Redesigning a minibinder against a flavodoxin-like domain

The target was a flavodoxin-like domain-containing protein from Thermotogota, or possibly one domain of it: MKKALVVFYSMDDGTRAIAEKIASAIKADVLRLATISKAEKIYYQHAESPDRVDDLEVPNGETRYIWGVESVDMKEIPDLENFELDPAKYDLVIIGTPVWSLSYAPPLNSFFNKVSLEGKKVAFFCTHEGMIGNTFEAMEKKLGSSMVIDAIDFQNVSMNLEPSLKKAQDWAKSLITKI

The starting binder had 77 residues: MTEEDLKELEELSEEALKFVEKVEKSPVSKEEAEEKLKRFKEGAKRFKAFKKDKEGRGHYNDLVFLYHKLKELLKEQ

Predicted structure:
Amino acid sequence: MKKALVVFYSMDDGTRAIAEKIASAIKADVLRLATISKAEKIYYQHAESPDRVDDLEVPNGETRYIWGVESVDMKEIPDLENFELDPAKYDLVIIGTPVWSLSYAPPLNSFFNKVSLEGKKVAFFCTHEGMIGNTFEAMEKKLGSSMVIDAIDFQNVSMNLEPSLKKAQDWAKSLITKI
Amino acid sequence: MTEEDLKELEELSEEALKFVEKVEKSPVSKEEAEEKLKRFKEGAKRFKAFKKDKEGRGHYNDLVFLYHKLKELLKEQ
Repeated sequence: MKKALVVFYSMDDGTRAIAEKIASAIKADVLRLATISKAEKIYYQHAESPDRVDDLEVPNGETRYIWGVESVDMKEIPDLENFELDPAKYDLVIIGTPVWSLSYAPPLNSFFNKVSLEGKKVAFFCTHEGMIGNTFEAMEKKLGSSMVIDAIDFQNVSMNLEPSLKKAQDWAKSLITKI
Repeated sequence: MTEEDLKELEELSEEALKFVEKVEKSPVSKEEAEEKLKRFKEGAKRFKAFKKDKEGRGHYNDLVFLYHKLKELLKEQ
């Protein structure tokens, strides 16, 4: 049997639930990316206080608190907690992210800098509440010559949990037929 | 806020994304840029109540983000 790994970052439960369903459906190993910094807690606090900040008047050239956007640079490469799994040893690497600022979350920058997936079969998923924008294109650019075999999005997982889990399960099984 | 308001917000955020993508590929006229900035700004003000609505907050946040991204792109143009 070919070996699969699900790598993901998740600030809340939505991306994690999808990742875990995918992994259980195809008996993949799971690697959850965890940052050493607590920037996520600060981000949540700012996101819950929108009435005192005019979303439209954020000054140019300063750190921006755009509602729903992390207060750190999307190009940030946060330090990750160590992990023992070696993604290069897997036949399929499935990479999941929430969509932040119409792109992938910054902890994946750190992952892409730590590993090489050249020549690997890769699949993407993302979770979001709006549009996915450039997310998969940006992820693919980070991987160089890897083979992206599929990509899928999950909208509003928290409101549509059971249909989302079924979609994730079916998708995961379809990926095994392509490796 | 109504289902019709949510649909209008969704459509406006999609319009903003398409316009930002257009500006990323080539310059636009000052007149078109000013018209779109005004439209997206007024939309964000109109749909502010969606900031706390689970169905609409993602679309609202996208619109606000795209408005600021458009402002940045036009300064570089």

The site lay mostly on target loops, with Asp55, Leu56, Ile66 and Trp67 in one stretch, Ser101 and Leu102 in another, and Glu129 to Met131 in a third. The binder's third helix reached across all of them, assisted by its first and second. All structures and binding effects here were computed, not measured, and may be mistaken. Each round mutated the baseline, meaning the best binder so far.

1. Following His68→Phe, the binder was predicted to bind far less tightly. On the third helix, histidine had hydrogen-bonded to the backbone of target Asp55 and rested against Leu56 and Val58. Phenylalanine cannot make that bond, which may have mattered in this starting arrangement, but no reliable complex emerged to show it.

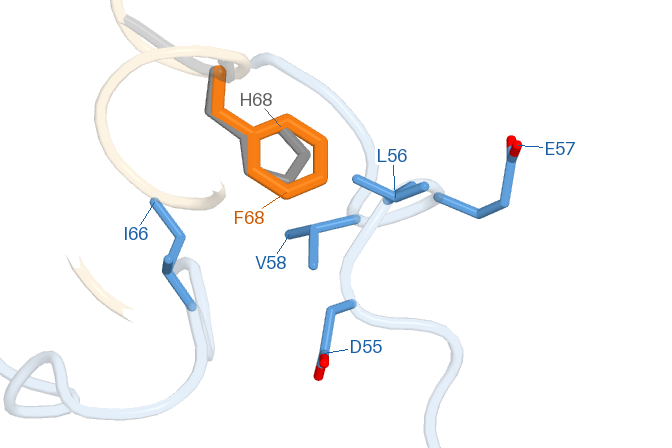
His68→Phe overlaid on the earlier pose, with the old side chain gray, the new orange, and target residues, including Asp55 and Leu56, blue. In every panel, a dashed line is a polar contact in that particular model; a bond that most other predictions lack is treated as absent in the text.

2. With Phe65→Val, predicted affinity improved, making this the baseline. The third-helix ring had touched target Ile66, Ser101 and Leu102. Valine kept only Ser101, while binder Lys69 gained a hydrogen bond to that serine's backbone. Perhaps the smaller side chain let the helix settle closer.

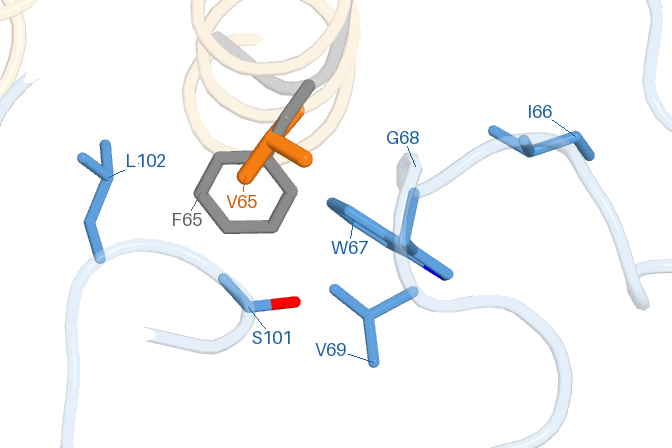
Phe65→Val beside target Ile66, Ser101 and Leu102.

3. All told, the Ser13→Pro/Tyr67→Val/Lys69→Arg variant bound much more weakly in the prediction and was dropped. Tyr67 had leaned on target Leu56, and Lys69 had bonded to target Ser101; their replacements could not be placed with confidence. Proline may have disrupted the first helix, though no mutation was tested alone.

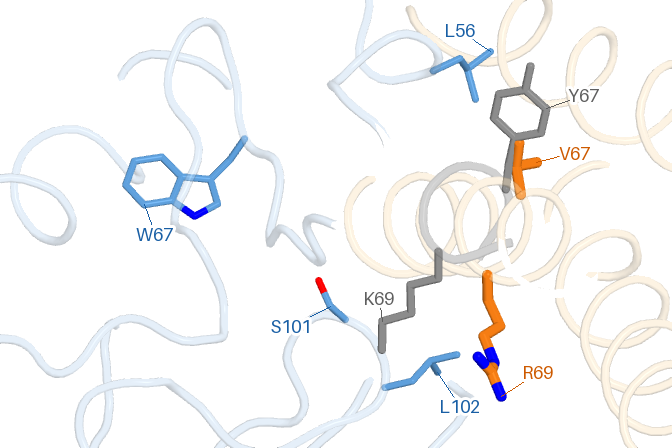
Tyr67→Val/Lys69→Arg with target Leu56, Trp67 and Ser101.

4. Carrying Arg57→Asn, the binder formed a far weaker modelled interaction, with no dependable placement, so arginine stayed. From the third helix it had made a salt bridge to target Glu129. Asparagine is shorter and neutral, and probably could not replace that pairing.

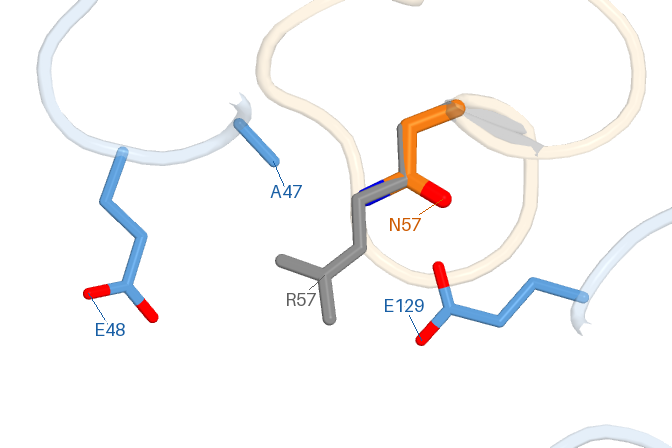
Arg57→Asn overlaid on the earlier pose, near target Glu48 and Glu129.

5. Judged against the baseline, the Glu21→Gln/His59→Tyr/His68→Phe variant's predicted hold was firmer, and all three mutations were kept. Gln21, on the first helix, hydrogen-bonded to target Asn134, which glutamate had only grazed. Tyr59, on the third, retained target Gly130 and added packing against Met131 and a hydrogen bond to Gln155. The binder shifted, bringing its Ser13, Leu17 and Glu24 to target Met131, Gly133 and Asn134, respectively, while its residues 51, 60 and 68 lost their bonds to target Asp55. His68→Phe had been harmful alone; plausibly the accumulated changes made that anchor dispensable.

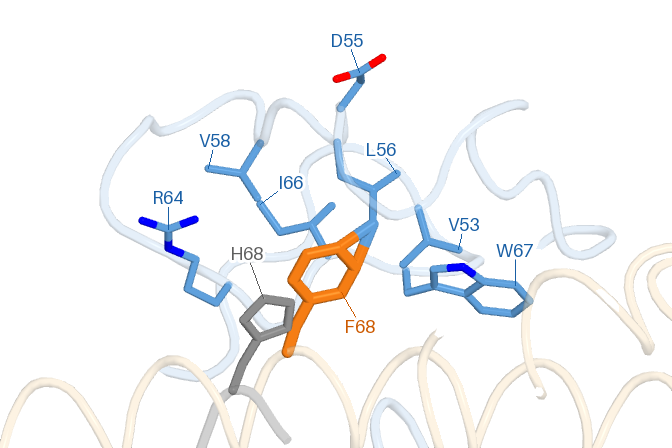
His68→Phe among target Asp55, Leu56 and Ile66.

6. After Leu17→Ala/Lys41→Phe/Glu72→Pro, binding was expected to be much less tight, and the baseline stood. Leu17 had covered target Met131 and Gly133, Glu72 had paired with target Arg64, and Lys41 had lacked a regular partner. The new complex was too uncertain to read, but lost packing and a proline in the third helix were both plausible causes.

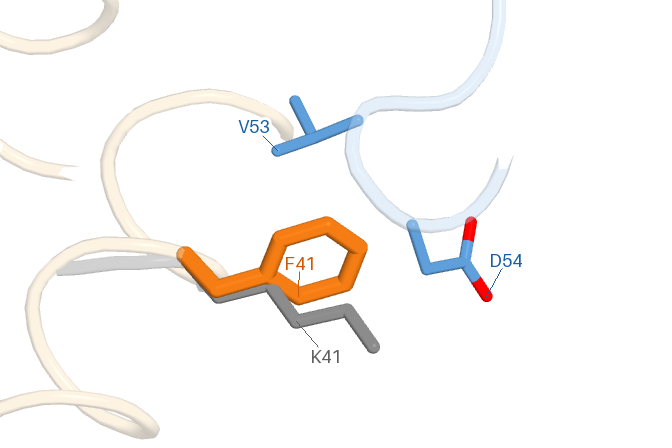
Lys41→Phe overlaid on the earlier pose, near target Val53 and Asp54.

7. For Tyr59→Ser/Phe68→His/Glu72→Lys, computed affinity diminished, and the set was discarded. With histidine back, the binder shifted and recovered its bonds to target Asp55. However, Ser59 lacked tyrosine's reach to target Met131 and Gln155, Lys72 gave up the salt bridge to target Arg64, and binder Ser13 and Glu24 lost their contacts. The recovered bonds apparently did not repay those losses.

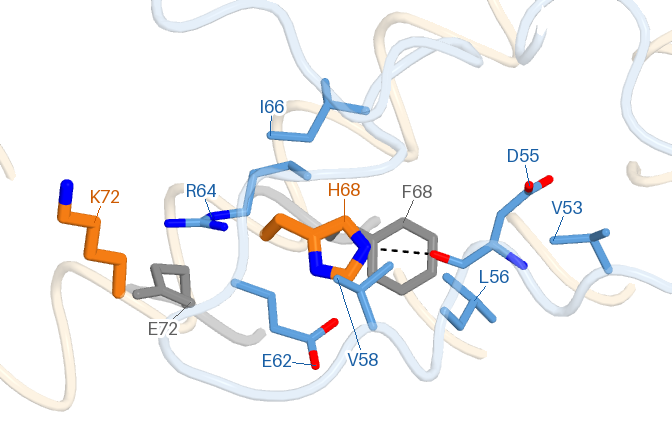
Phe68→His/Glu72→Lys with target Asp55, Leu56 and Arg64.

8. Overall, the Glu10→Lys/Val23→Ala/Glu55→Lys variant was predicted to bind more strongly and became the baseline. The pose moved, but the contacts did not explain the gain. Neither first-helix position engaged the target consistently, and in the binder's loop Lys55 merely brushed target Met159, where glutamate had packed. A more positive charge might have suited the site's acidic residues.

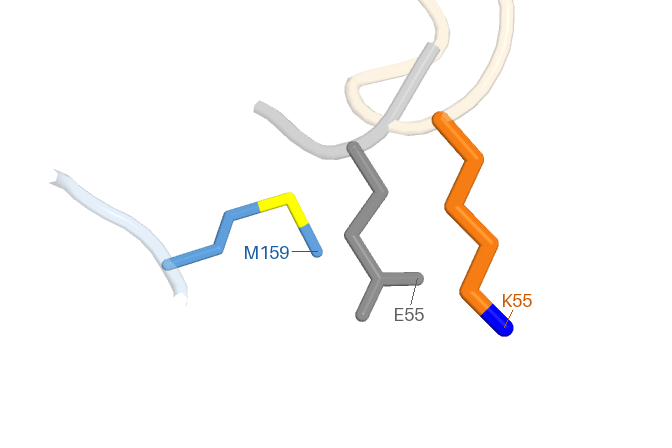
Glu55→Lys beside target Met159.

9. With Lys54→Gly/Val65→Ile/Glu72→Pro, the modelled interaction was weaker, and none was retained. Loop position 54 still skimmed target Asn156 and Met159, Ile65 met target Ser101 as valine had, and position 72 had no lasting contact before or after. The binder moved, and its Glu24 lost the bond to target Asn134. Glycine or proline may have unsettled the backbone, or isoleucine's bulk may have interfered.

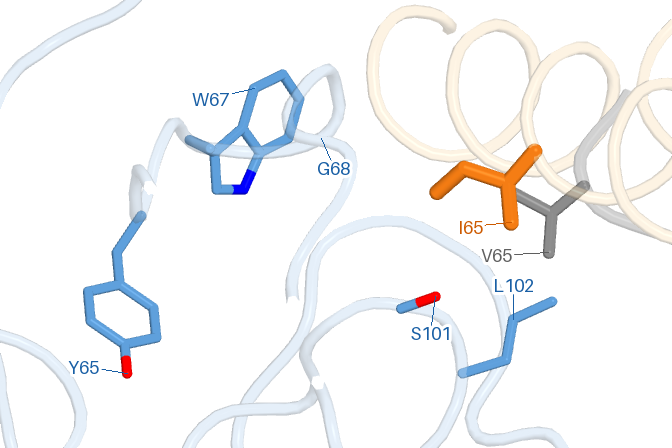
Val65→Ile near target Trp67, Ser101 and Leu102.

10. The Tyr67→Phe variant's computed hold was neither firmer nor looser, so tyrosine remained. It had no consistent partner by this stage, whereas phenylalanine reached target Val53 in a shifted pose. The hydroxyl at this third-helix position seemed unnecessary, and the extra nonpolar contact brought no evident benefit.

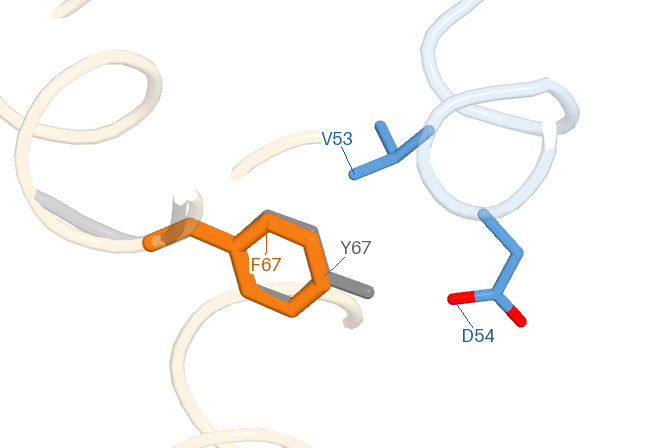
Tyr67→Phe near target Val53 and Asp54, with the old binder overlaid on the new pose.

11. Following Leu17→Tyr/Leu66→Phe/Lys69→Glu, the binder was predicted to bind far less tightly and was set aside. Leu17 had fitted against target Met131 and Gly133, and Leu66 against target Leu102, while Lys69 lightly touched target Ser101. No trustworthy arrangement emerged. The aromatic rings may have crowded this patch, though the charge reversal could also have contributed.

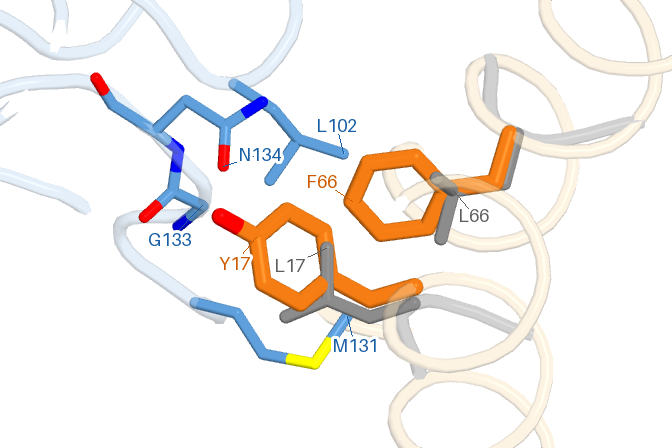
Leu17→Tyr/Leu66→Phe overlaid on the earlier pose, near target Leu102, Met131 and Gly133.

12. With Gly58→Asp, predicted affinity fell sharply, and glycine was kept. This third-helix residue had sat just within reach of target Glu129 and Gly130. The variant found no convincing pose; aspartate probably added bulk where there was little room, and negative charge beside a glutamate.

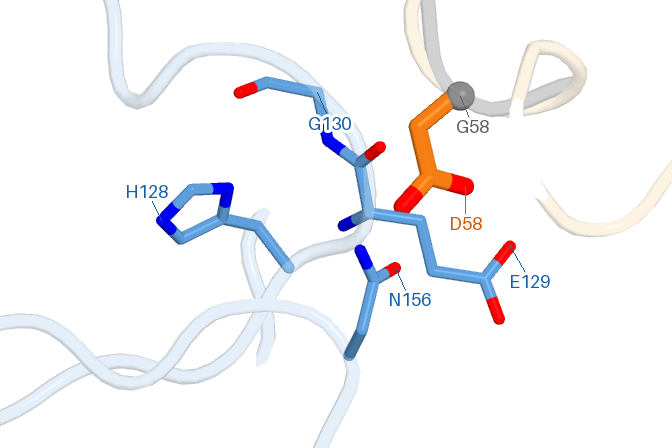
Gly58→Asp overlaid on the earlier pose, beside target Glu129 and Gly130.

13. Taken together, Leu17→Met/Gln21→Ser/Asn61→Lys weakened modelled binding, leaving the baseline unchanged. Methionine preserved leucine's contacts, but the short Ser21 lost the hydrogen bond to target Asn134. Lys61, on the third helix, lay against target Ile66 and Trp67 without asparagine's bond to the Trp67 backbone. Binder Val65 also reached Ile66, yet the lost hydrogen bonds seemingly outweighed the added packing.

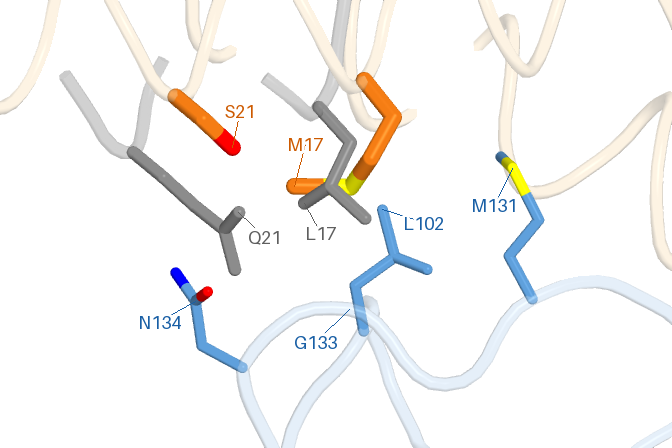
Leu17→Met/Gln21→Ser with target Met131, Gly133 and Asn134.

14. Carrying Leu17→Phe/Lys51→Arg/Tyr59→Ser, the binder made a weaker predicted interaction and was not adopted. Phe17 added target Asn134 to leucine's contacts, and Arg51 grazed target residues 47 to 49, where lysine had been disengaged. Ser59 surrendered tyrosine's packing and its bond to target Gln155. As in round 7, the pose shifted and binder Ser13 and Glu24 let go, suggesting the shared loss of tyrosine as a cause.

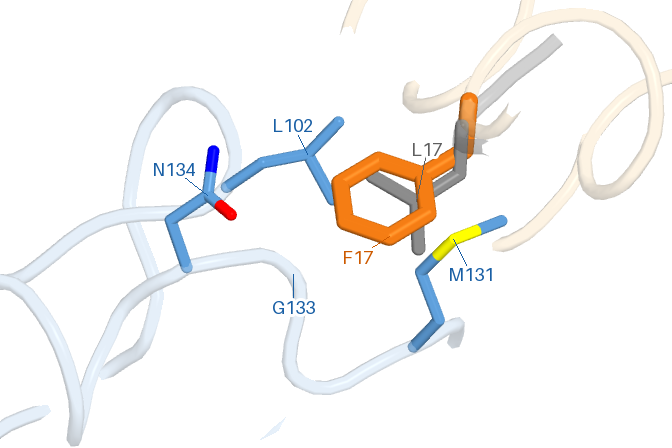
Leu17→Phe near target Met131, Gly133 and Asn134.

15. Against the baseline, the Ala44→Ser variant's expected grip was about the same, and alanine stayed. It had scarcely reached target Leu56 from the second helix, and serine made no persistent contact, consistent with a peripheral position.

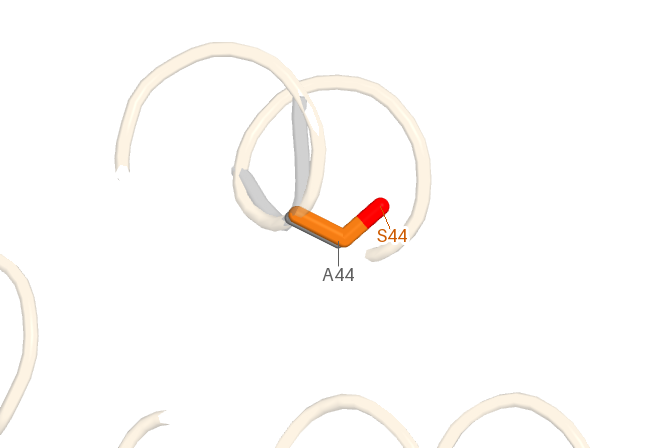
Ala44→Ser, with the old binder overlaid on the new pose.

16. After Ala44→Val/Lys54→Glu/Val64→Leu, the binder was predicted to bind about as tightly, and the baseline was retained. In a shifted pose, Val44 brushed target Pro50, Glu54 settled against target Met159, and Leu64 exchanged target Leu56 for Ile66. Binder Asn61 lost its packing against target Trp67, so gains and losses may have cancelled.

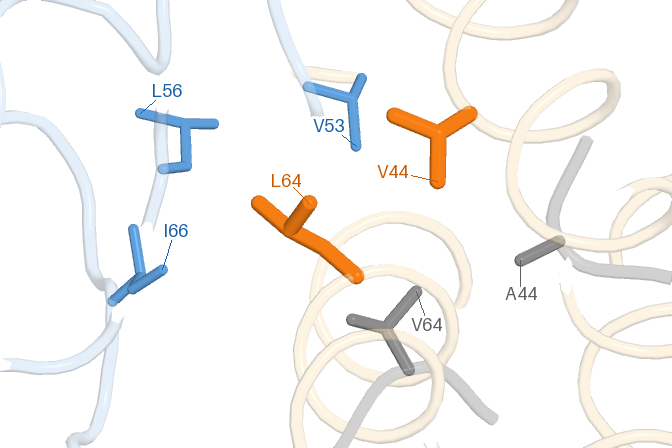
Ala44→Val/Val64→Leu with target Val53, Leu56 and Ile66.

17. For Asp62→Phe, computed affinity dropped steeply, and aspartate remained. From the third helix it had nestled against target Leu102 and Met131 and hydrogen-bonded to the Met131 backbone. Phenylalanine kept the packing and added target Val99 but could not form the bond. The binder shifted, its Val65 gaining target Leu102 while its Ser13, Leu17 and Glu24 each lost a contact. The small polar anchor probably helped position both helices.

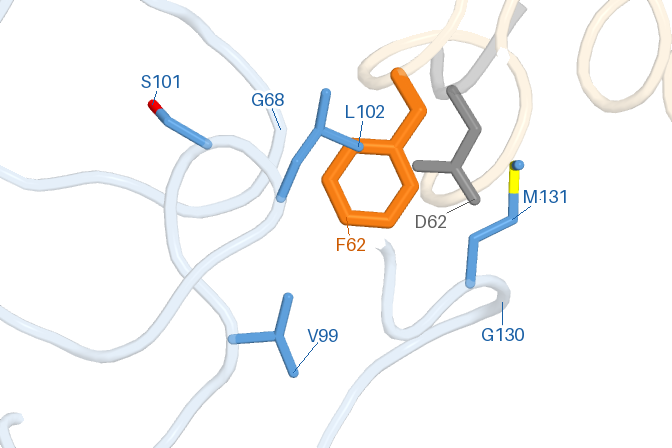
Asp62→Phe among target Val99, Leu102 and Met131.

The best design came from round 8 and was predicted to bind far better than the start. It carried Glu10→Lys/Glu21→Gln/Val23→Ala/Glu55→Lys/His59→Tyr/Phe65→Val/His68→Phe.

Its sequence was: MTEEDLKELKELSEEALKFVQKAEKSPVSKEEAEEKLKRFKEGAKRFKAFKKDKKGRGYYNDLVVLYFKLKELLKEQ

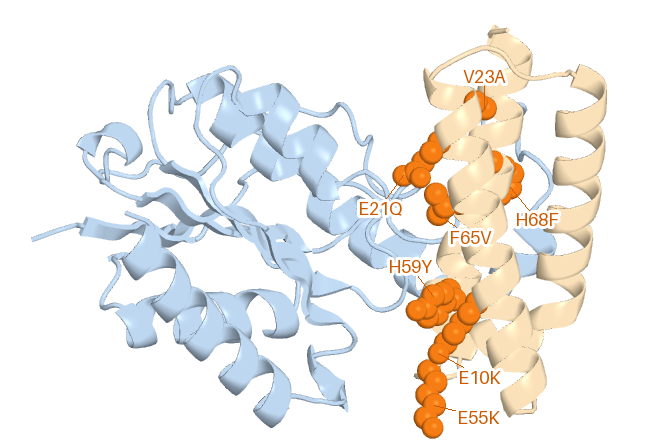
The final complex, with the target pale blue, the binder pale orange, and side chains differing from the start as orange spheres.

The predictions favored a binder whose first and third helices gathered around the target loop from Glu129 to Asn134. Single mutations gave the clearest support to a positive Arg57 opposite target Glu129, a tiny Gly58, a hydrogen-bonding Asp62 at the target's Met131 backbone, and compact valine over phenylalanine at 65. Combined mutations pointed, less certainly, to Tyr59 reaching target Gln155, the amides Gln21 and Asn61 bonding to target Asn134 and Trp67, and aliphatic Leu17 and Leu66 against target Met131 and Leu102. Binder Ser13, Glu24 and Val64 completed the interface, while positions 44 and 67 tolerated conservative changes. The predictions disfavored aspartate at 58, an aromatic ring at 62, sets containing helix prolines, and extra packing bought at the cost of hydrogen bonds to that target loop.